The target is the ancillary SecYEG translocon subunit from Idiomarinaceae, possibly only one domain of it.

Target sequence: MENEDQQVEQIKAFIKEYGPWVVAGLVIGLGSLFGWRYYQDNQLAAAQERTDSYQAMMDSLQFAEGAEAIAQSESVAAQLAGSEQGALAFMQLAQVAINNGDLDGAKGFLNNALGSTKVTELQALINVRLARIAMSANDFTAAESHLNAVTSSAFEGLVSELRGDLQFAQGNFSAARNAYEIAATNQGESASPYLQMKIDNLAGQE

Starting minibinder sequence: DEEEEKKLEELAKKLFAIFAIYYENGDDEDSEVVLKALTEDVIRELKELYEGTDNPELQPVLELFIIAMAEIAKALQ

Folding the sequences together gives this model.
Amino acid sequence: MENEDQQVEQIKAFIKEYGPWVVAGLVIGLGSLFGWRYYQDNQLAAAQERTDSYQAMMDSLQFAEGAEAIAQSESVAAQLAGSEQGALAFMQLAQVAINNGDLDGAKGFLNNALGSTKVTELQALINVRLARIAMSANDFTAAESHLNAVTSSAFEGLVSELRGDLQFAQGNFSAARNAYEIAATNQGESASPYLQMKIDNLAGQE
Amino acid sequence: DEEEEKKLEELAKKLFAIFAIYYENGDDEDSEVVLKALTEDVIRELKELYEGTDNPELQPVLELFIIAMAEIAKALQ
């Protein structure tokens, strides 16, 4: 019977849709355990207030698109600066700015996010997004600088693919191929289906 | 103890980052790469804390978190 393939896909879709809420439950559970053990209600209350402020901002942005909603959310994000909630708030504002075509605003928000987080993996994501913005503005020097700021070998496959994109955008097709091949090696069997298409596309350009 | 509390605080920051990225950007290719790396890092840290703690109230919570995060990691592959 072939229902197991359909069940696996249904389970993956369920987890992808509800996975964030599972993680949210774990965060709440950890925070409750942490606060209960230490009598430090001020630190727990401050963290809860930051999370509530972040959530209120996200709800506001979901329902409003105008400059006033963005300005209010920017004020909330600035109050959260220096926290992980602040970093994520600035990243969301950057996405809204990108959707509105404001790439200079997006760059500003992402730089604020980068300064607000100490989580290395989040810094890598922010730098990748800054690199993509720089490439879209044809600022290839800035794009390369942001990619170089991602130093962890865990992201070599992602960074090398973006270096390939950077070289391709500049017409350096031989260098682009070299970078894409490094990316393919580092991504392995988990490689993006688009990576092979990028490599195949170079055959027509070289 | 104080070292254990600091590790729990750092884990909470990483879990919140996972939640926010996953909730808002789950289909983005860059976010998926980062989510895989961050989830694997959290699982490793949870296992280290689980094996290093003698707190009987904390051990079952950490075991539950490890199981739940392992399912998340499996779904991200």

Both the complexes and the binding outcomes described here come from computer modelling of target and binder together; nothing has been measured.

The first candidate carries the mutation Y23A, near the end of the binder's helix 1. In the starting design, Y23 rests against the target's P20. Removing the ring makes no real difference to predicted binding, so the mutation is not adopted and the starting design remains the working design. A23 has no lasting contact with the target. The likely reading is that the ring's contact with a single proline contributes little that the surrounding residues don't already supply.

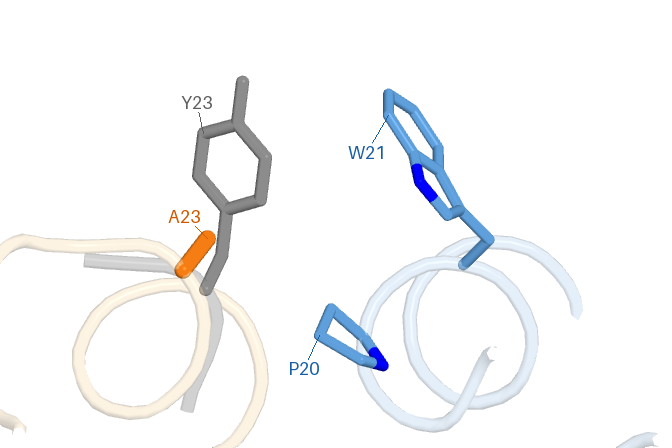
Close-up of Y23A, with the old side chain in gray, the new one in orange and the target's P20 and W21 in blue. The close-ups each come from a single predicted structure, whose polar contacts are dashed; the text counts only contacts that most of the models share.

Next comes V34L, in the binder's helix 2. V34 sits against E121, L125 and F155 of the target. This candidate outperforms the working design in silico, and L34 is carried forward. The leucine touches E121, L122 and L125, giving up F155, while the binder's I21 gains L88 and L38 gains V119. Some contacts go the other way: V33 loses L158 and A37 loses F155. A plausible reason for the gain is that leucine is larger than valine and fills more of the greasy space around L122 and L125.

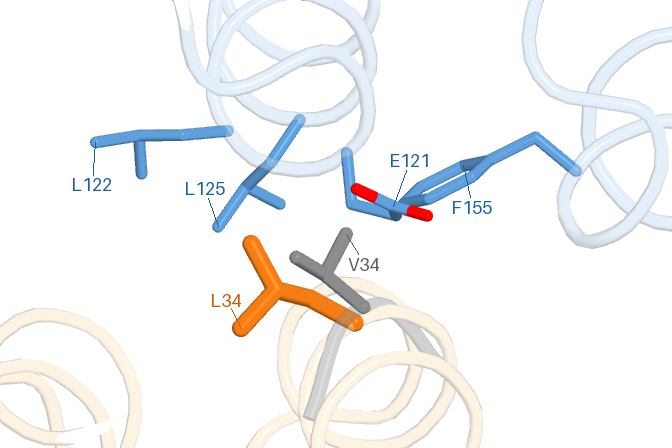
Close-up of V34L with the target's E121, L122, L125 and F155.

The neighbouring position is changed in the next candidate, V33I. In the working design, V33 touches the target's F155. The candidate underperforms in silico, so V33 stays. That happens even though I33 reaches A154, F155 and L158, and elsewhere I72 picks up V22 and A75 picks up I15. The contacts don't explain the loss. More touching evidently isn't the same as a better predicted fit.

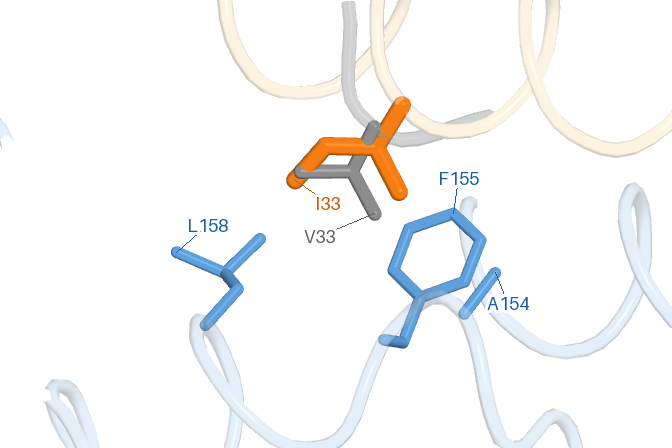
Close-up of V33I with the target's A154, F155 and L158.

Three mutations arrive together in the next candidate: A17V in helix 1, and D30Q and V33A in helix 2. A17 has only light contact with the target's L88. D30 forms a salt bridge with R132 and also touches V128 and L158, while V33 sits against F155. The combination is predicted to bind far more weakly, and the working design is unchanged. The model doesn't place this candidate reliably enough to list new contacts. D30Q removes the negative charge that pairs with R132, and V33A shrinks a side chain facing F155, so either could plausibly hurt, but the three changes can't be separated here.

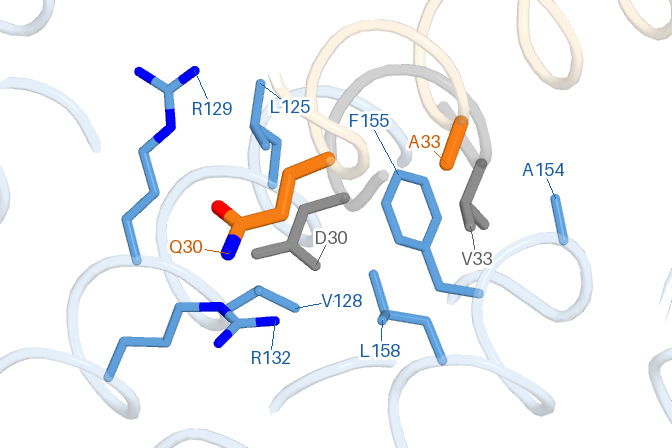
Close-up of D30Q and V33A with the target's L125, V128, R129, R132, A154, F155 and L158.

The next candidate has one mutation, A12S, in helix 1. A12 does little at the interface beyond brushing L30 of the target. With serine there the candidate is expected to bind better than the working design, and S12 is kept. S12 itself makes no stable contact with the target, and the only new contact listed is between the binder's A20 and the target's Y54. Those contacts don't account for the improvement, so this one is best remembered as a result without a clear cause.

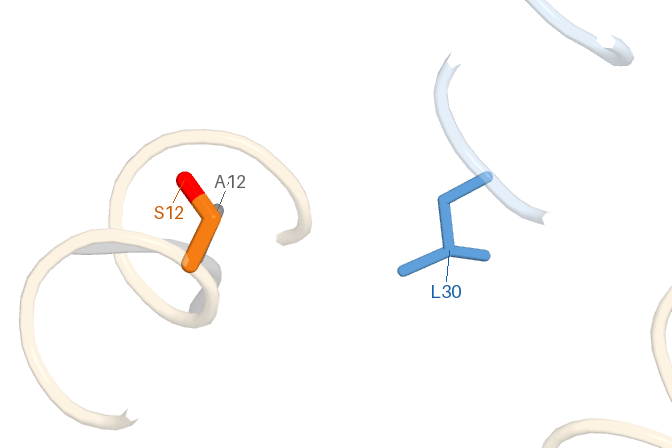
Close-up of A12S with the target's L30.

I72V then trims a side chain in helix 3. I72 has only slight contact with the target's I15. The result is level with the working design, which keeps its isoleucine. V72 touches V23 instead, S12 gains L30 and E57 gains W36, while L58 loses F34. Both side chains are hydrophobic and differ by a single carbon, which probably explains why the swap is neutral.

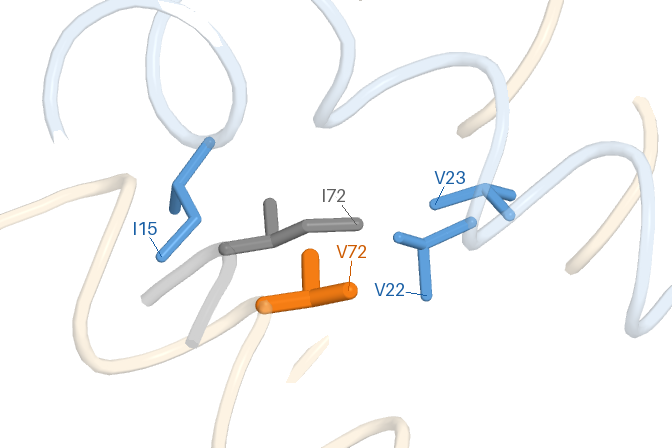
Close-up of I72V with the target's I15, V22 and V23.

Another triple follows: D1S at the binder's N-terminus, with I21V and E24Q in helix 1. D1 lightly touches F34 and Y38, I21 sits against L88, and E24 hydrogen-bonds to Y54 and touches M58. Together the changes bring a predicted loss, and none is adopted. Q24 keeps the hydrogen bond to Y54, adds one from its side chain to the backbone of L88, and touches Q92. V21 touches L125 but no longer L88, S1 has no lasting contact, and L58 loses L33. Since glutamine's polar contacts look at least as good as before, the smaller residue at 21 is a reasonable suspect, though D1S could matter as well and nothing here separates them.

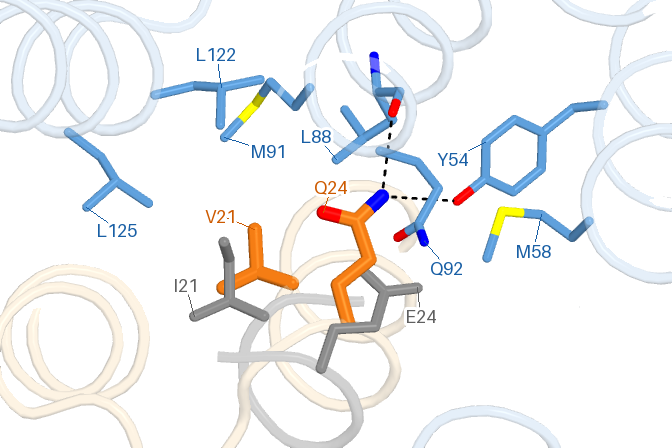
Close-up of E24Q and I21V with the target's Y54, M58, L88, M91, Q92, L122 and L125.

The next candidate makes the binder greasier at three places: D1W at the N-terminus, plus E5L and Y22I in helix 1. D1 lightly touches F34 and Y38, E5 sits against the same two residues, and Y22 only grazes I15. In silico this underperforms the working design by a wide margin, and all three mutations are dropped. W1 finds W36, L5 touches F34 and R37, and I22 touches I15. F19 also gains V22 and L26, but F16 loses E84, L38 loses V119 and L58 loses F34. One likely contributor is the loss of two negative charges close to the positively charged R37, though Y22I may share the blame.

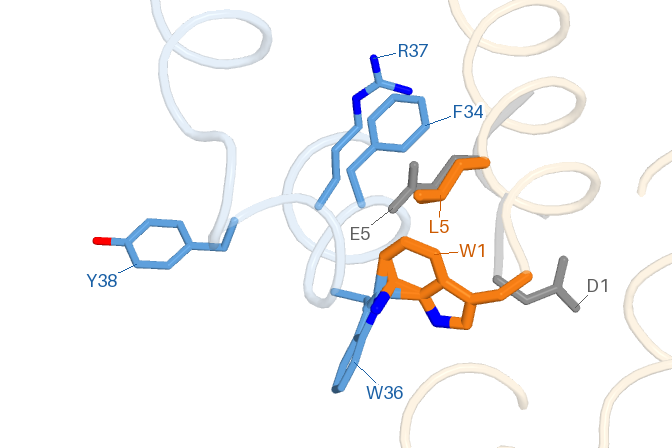
Close-up of E5L and D1W with the target's F34, W36, R37 and Y38.

A17I, E29Q and N55A come next as a set, in helix 1, at the start of helix 2 and in the loop before helix 3. A17 lightly touches L88 and L122. E29 lies near the target's E161, which has the same negative charge, and N55 has no lasting contact. The set is predicted to bind more tightly than the working design, and all three mutations are carried forward. I17 now sits against E84, V119 and L122, Q29 touches L158, and A55 grazes R37. At the N-terminus, D1 gains a hydrogen bond from its backbone to Y38, E4 a salt bridge with R37, and E5 a hydrogen bond to Q40, while L38 loses V119. Filling space at 17 and removing the repulsion at 29 both make chemical sense, but the gain belongs to the set.

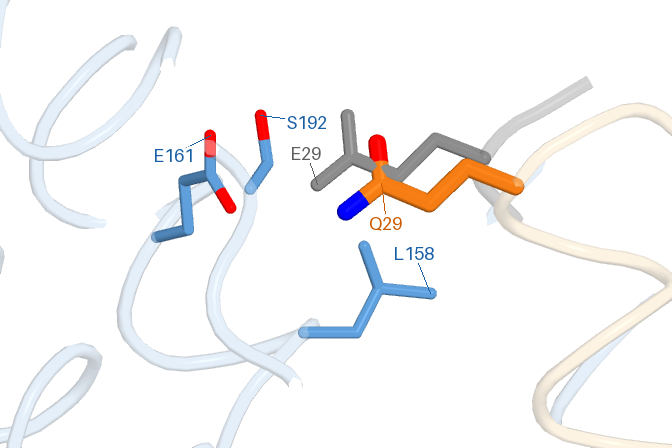
Close-up of E29Q with the target's L158, E161 and S192.

A37Y puts a large aromatic residue in helix 2, where A37 has only light contact with E121 and A154. Predicted binding is essentially unchanged, and the alanine stays. Y37 does sit firmly against E121 and A154, and Y23, A55 and E57 gain G19, R37 and W36 respectively. Meanwhile I18 loses V23, F19 loses A24 and Y22 loses G19. The new contacts are probably offset by those lost from helix 1.

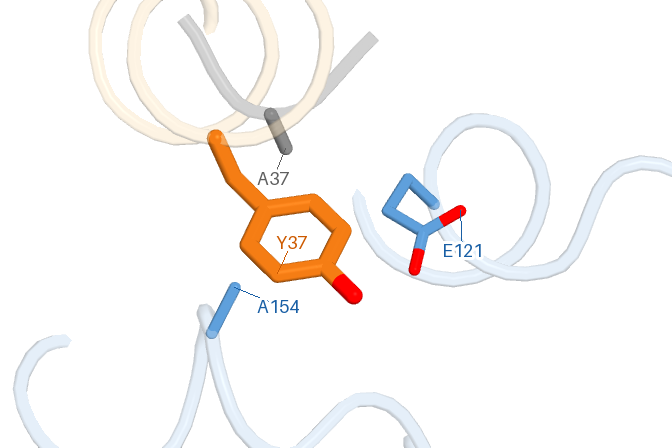
Close-up of A37Y with the target's E121 and A154.

I17V returns to one of the newer residues. I17 touches E84, V119 and L122. The candidate comes out on a par with the working design, so I17 remains. V17 keeps E84 and L122 but loses V119, which L38 picks up. E5 gains F34 and L15 gains L26, while L34 loses F155. Valine is only slightly smaller and just as hydrophobic, so it probably serves nearly as well. This also makes valine at 17 a less likely culprit in the earlier triple with D30Q and V33A, though the surroundings have changed since then.

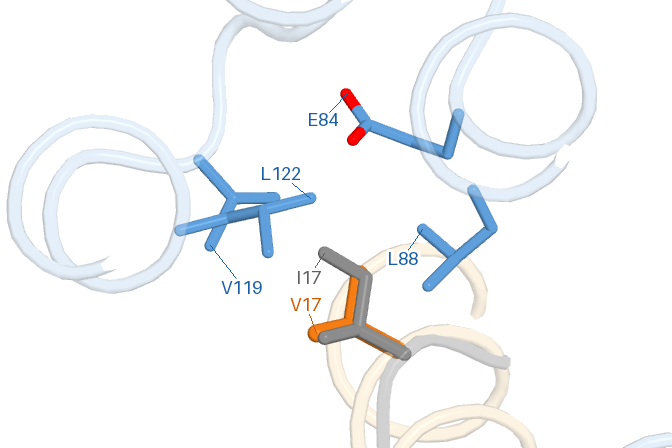
Close-up of I17V with the target's E84, L88, V119 and L122.

V33I gets a second test, now in the improved background, where V33 touches both F155 and L158. This time the mutation neither helps nor hurts in the prediction, and valine stays. I33 again touches A154, F155 and L158. D30 gains L125 and a salt bridge with R129 but loses V128, and L34 loses F155. Across both tests the extra carbon adds contact without adding predicted binding, which suggests valine already fills this spot well enough.

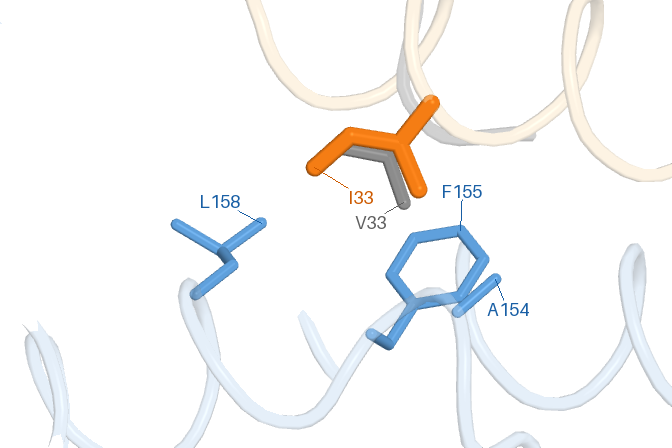
Close-up of V33I in the later design with the target's A154, F155 and L158.

Q29R swaps a neutral side chain for a positive one at the start of helix 2. Q29 touches L158. Predicted binding holds steady, and Q29 is retained. R29 forms a salt bridge with E161 and a hydrogen bond to Q187, but it also sits near R132, another positive charge. Attraction on one side and repulsion on the other may roughly cancel.

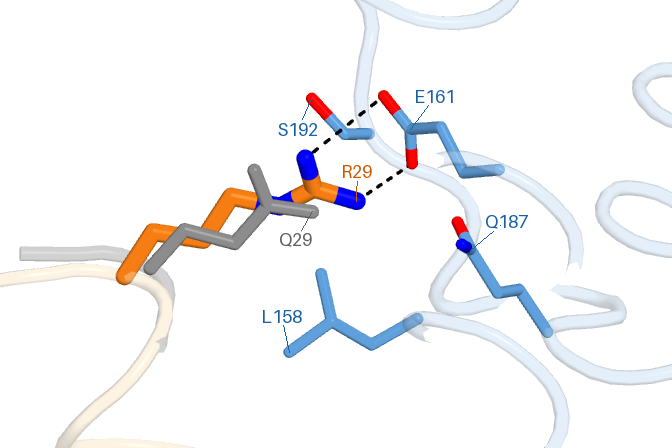
Close-up of Q29R with the target's L158, E161, Q187 and S192.

D41P lies in helix 2, where D41 is near the target's E121 and shares its negative charge. The candidate matches the working design, so D41 is left alone. P41 makes no lasting contact. Y23 gains G19, and L64 and I67 both gain I11, while D1 loses its backbone hydrogen bond to Y38, I18 loses V23 and F19 loses A24. Removing a mild repulsion might be expected to help, but any benefit may be cancelled by the contacts lost elsewhere.

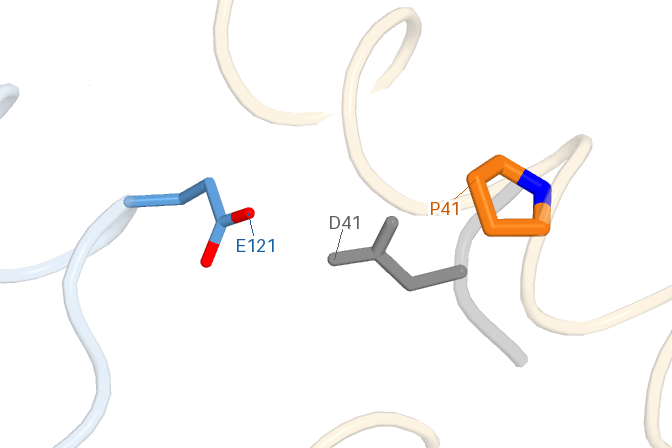
Close-up of D41P with the target's E121.

I18S places a small polar residue in helix 1, where I18 sits against V23. The mutation is expected to hurt, and I18 is kept. S18 has no lasting contact with the target. L64 gains I11, and I67 gains V8 and I11, but D1 loses its hydrogen bond to Y38, E5 its hydrogen bond to Q40, and F19 its contact with A24. Serine is a poor substitute for a hydrophobic side chain facing a valine, which is the simplest explanation.

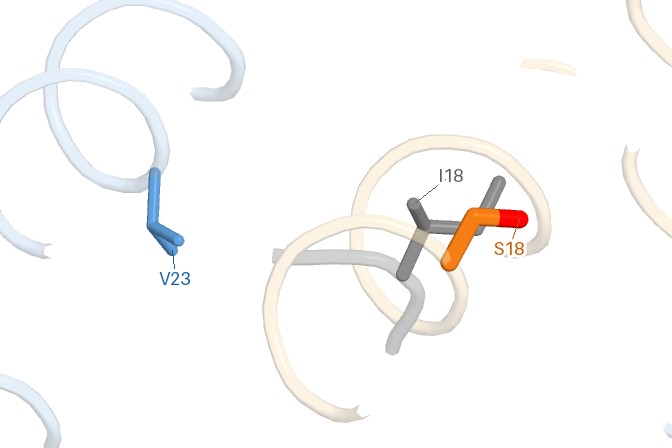
Close-up of I18S with the target's V23.

Y22F removes only a hydroxyl group, in helix 1. Y22 touches G19, P20 and V23. The change is neutral in silico, and the tyrosine stays. F22 keeps all three contacts and adds I15. K13 gains V119, and Y23 gains M58 and a hydrogen bond to D59, while I21 loses L88, E24 loses M58 and D30 loses V128. The ring seems to do the work here, with the hydroxyl dispensable.

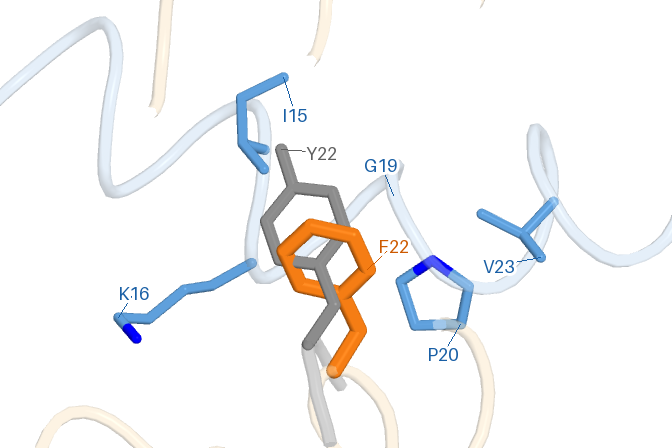
Close-up of Y22F with the target's I15, K16, G19, P20 and V23.

I21Y puts a bulky aromatic residue in helix 1, where I21 sits against L88. The candidate is predicted to bind more weakly than the working design, so I21 stays. Y21 touches L88 and also L125, but L34 loses F155 and I72 loses G19. The larger ring probably fits this spot less comfortably and disturbs its neighbours.

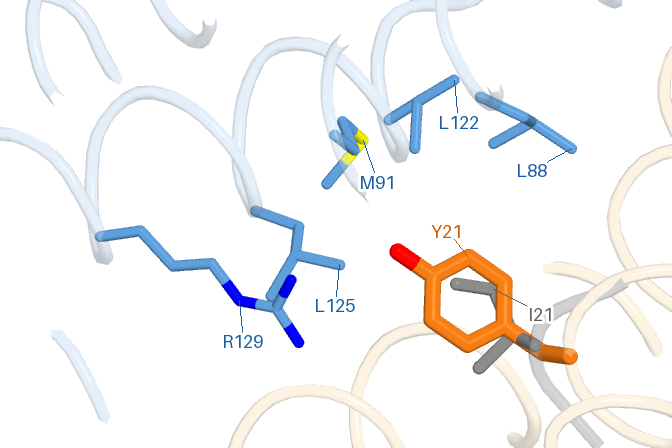
Close-up of I21Y with the target's L88, M91, L122, L125 and R129.

The best design overall is therefore the starting sequence with V34L, A12S, A17I, E29Q and N55A, and it is predicted to bind far more tightly than the start.

Final sequence: DEEEEKKLEELSKKLFIIFAIYYENGDDQDSEVLLKALTEDVIRELKELYEGTDAPELQPVLELFIIAMAEIAKALQ

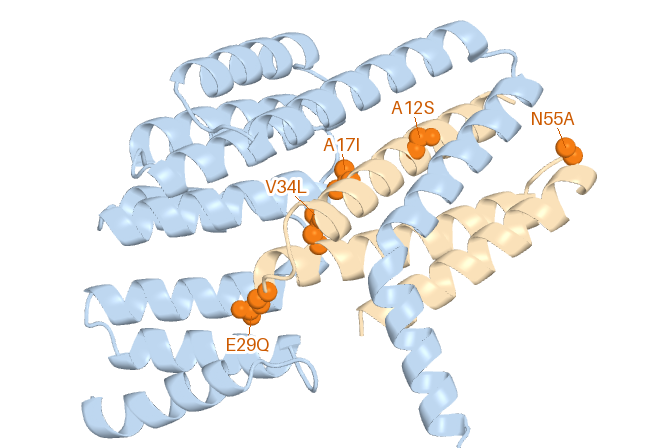
The whole final complex, with the target in pale blue, the binder in pale orange and the side chains that differ from the start shown as orange spheres.

What the predictions favor for this target is a hydrophobic core with charges placed around it. In helix 1, position 18 wants a greasy side chain against V23, and serine there is costly. Position 21 favors isoleucine near L88: tyrosine is worse, and valine appears only in a losing set. Position 17 accepts isoleucine or valine, and position 22 accepts tyrosine or phenylalanine, while isoleucine at 22 is seen only in a set that does badly. In helix 2, leucine at 34 is the clearest single gain, facing E121, L122, L125 and F155. Valine at 33 is enough, since isoleucine never improves on it.

For charge, the modelled contacts support acidic residues at the binder's N-terminus near R37, and at D28 and D30 near R129 and R132. Replacing D1 and E5 with greasy residues, or D30 with glutamine, goes with large predicted losses, though always alongside other mutations. Near E161, a negative charge at 29 looks best avoided: glutamine comes in with a winning set, and arginine does equally well. Positions 23, 37, 41 and 72 tolerate the changes tried, so they are less promising places to look for gains. The benefit of serine at 12 is predicted but unexplained, so it is safer to keep it than to generalize from it.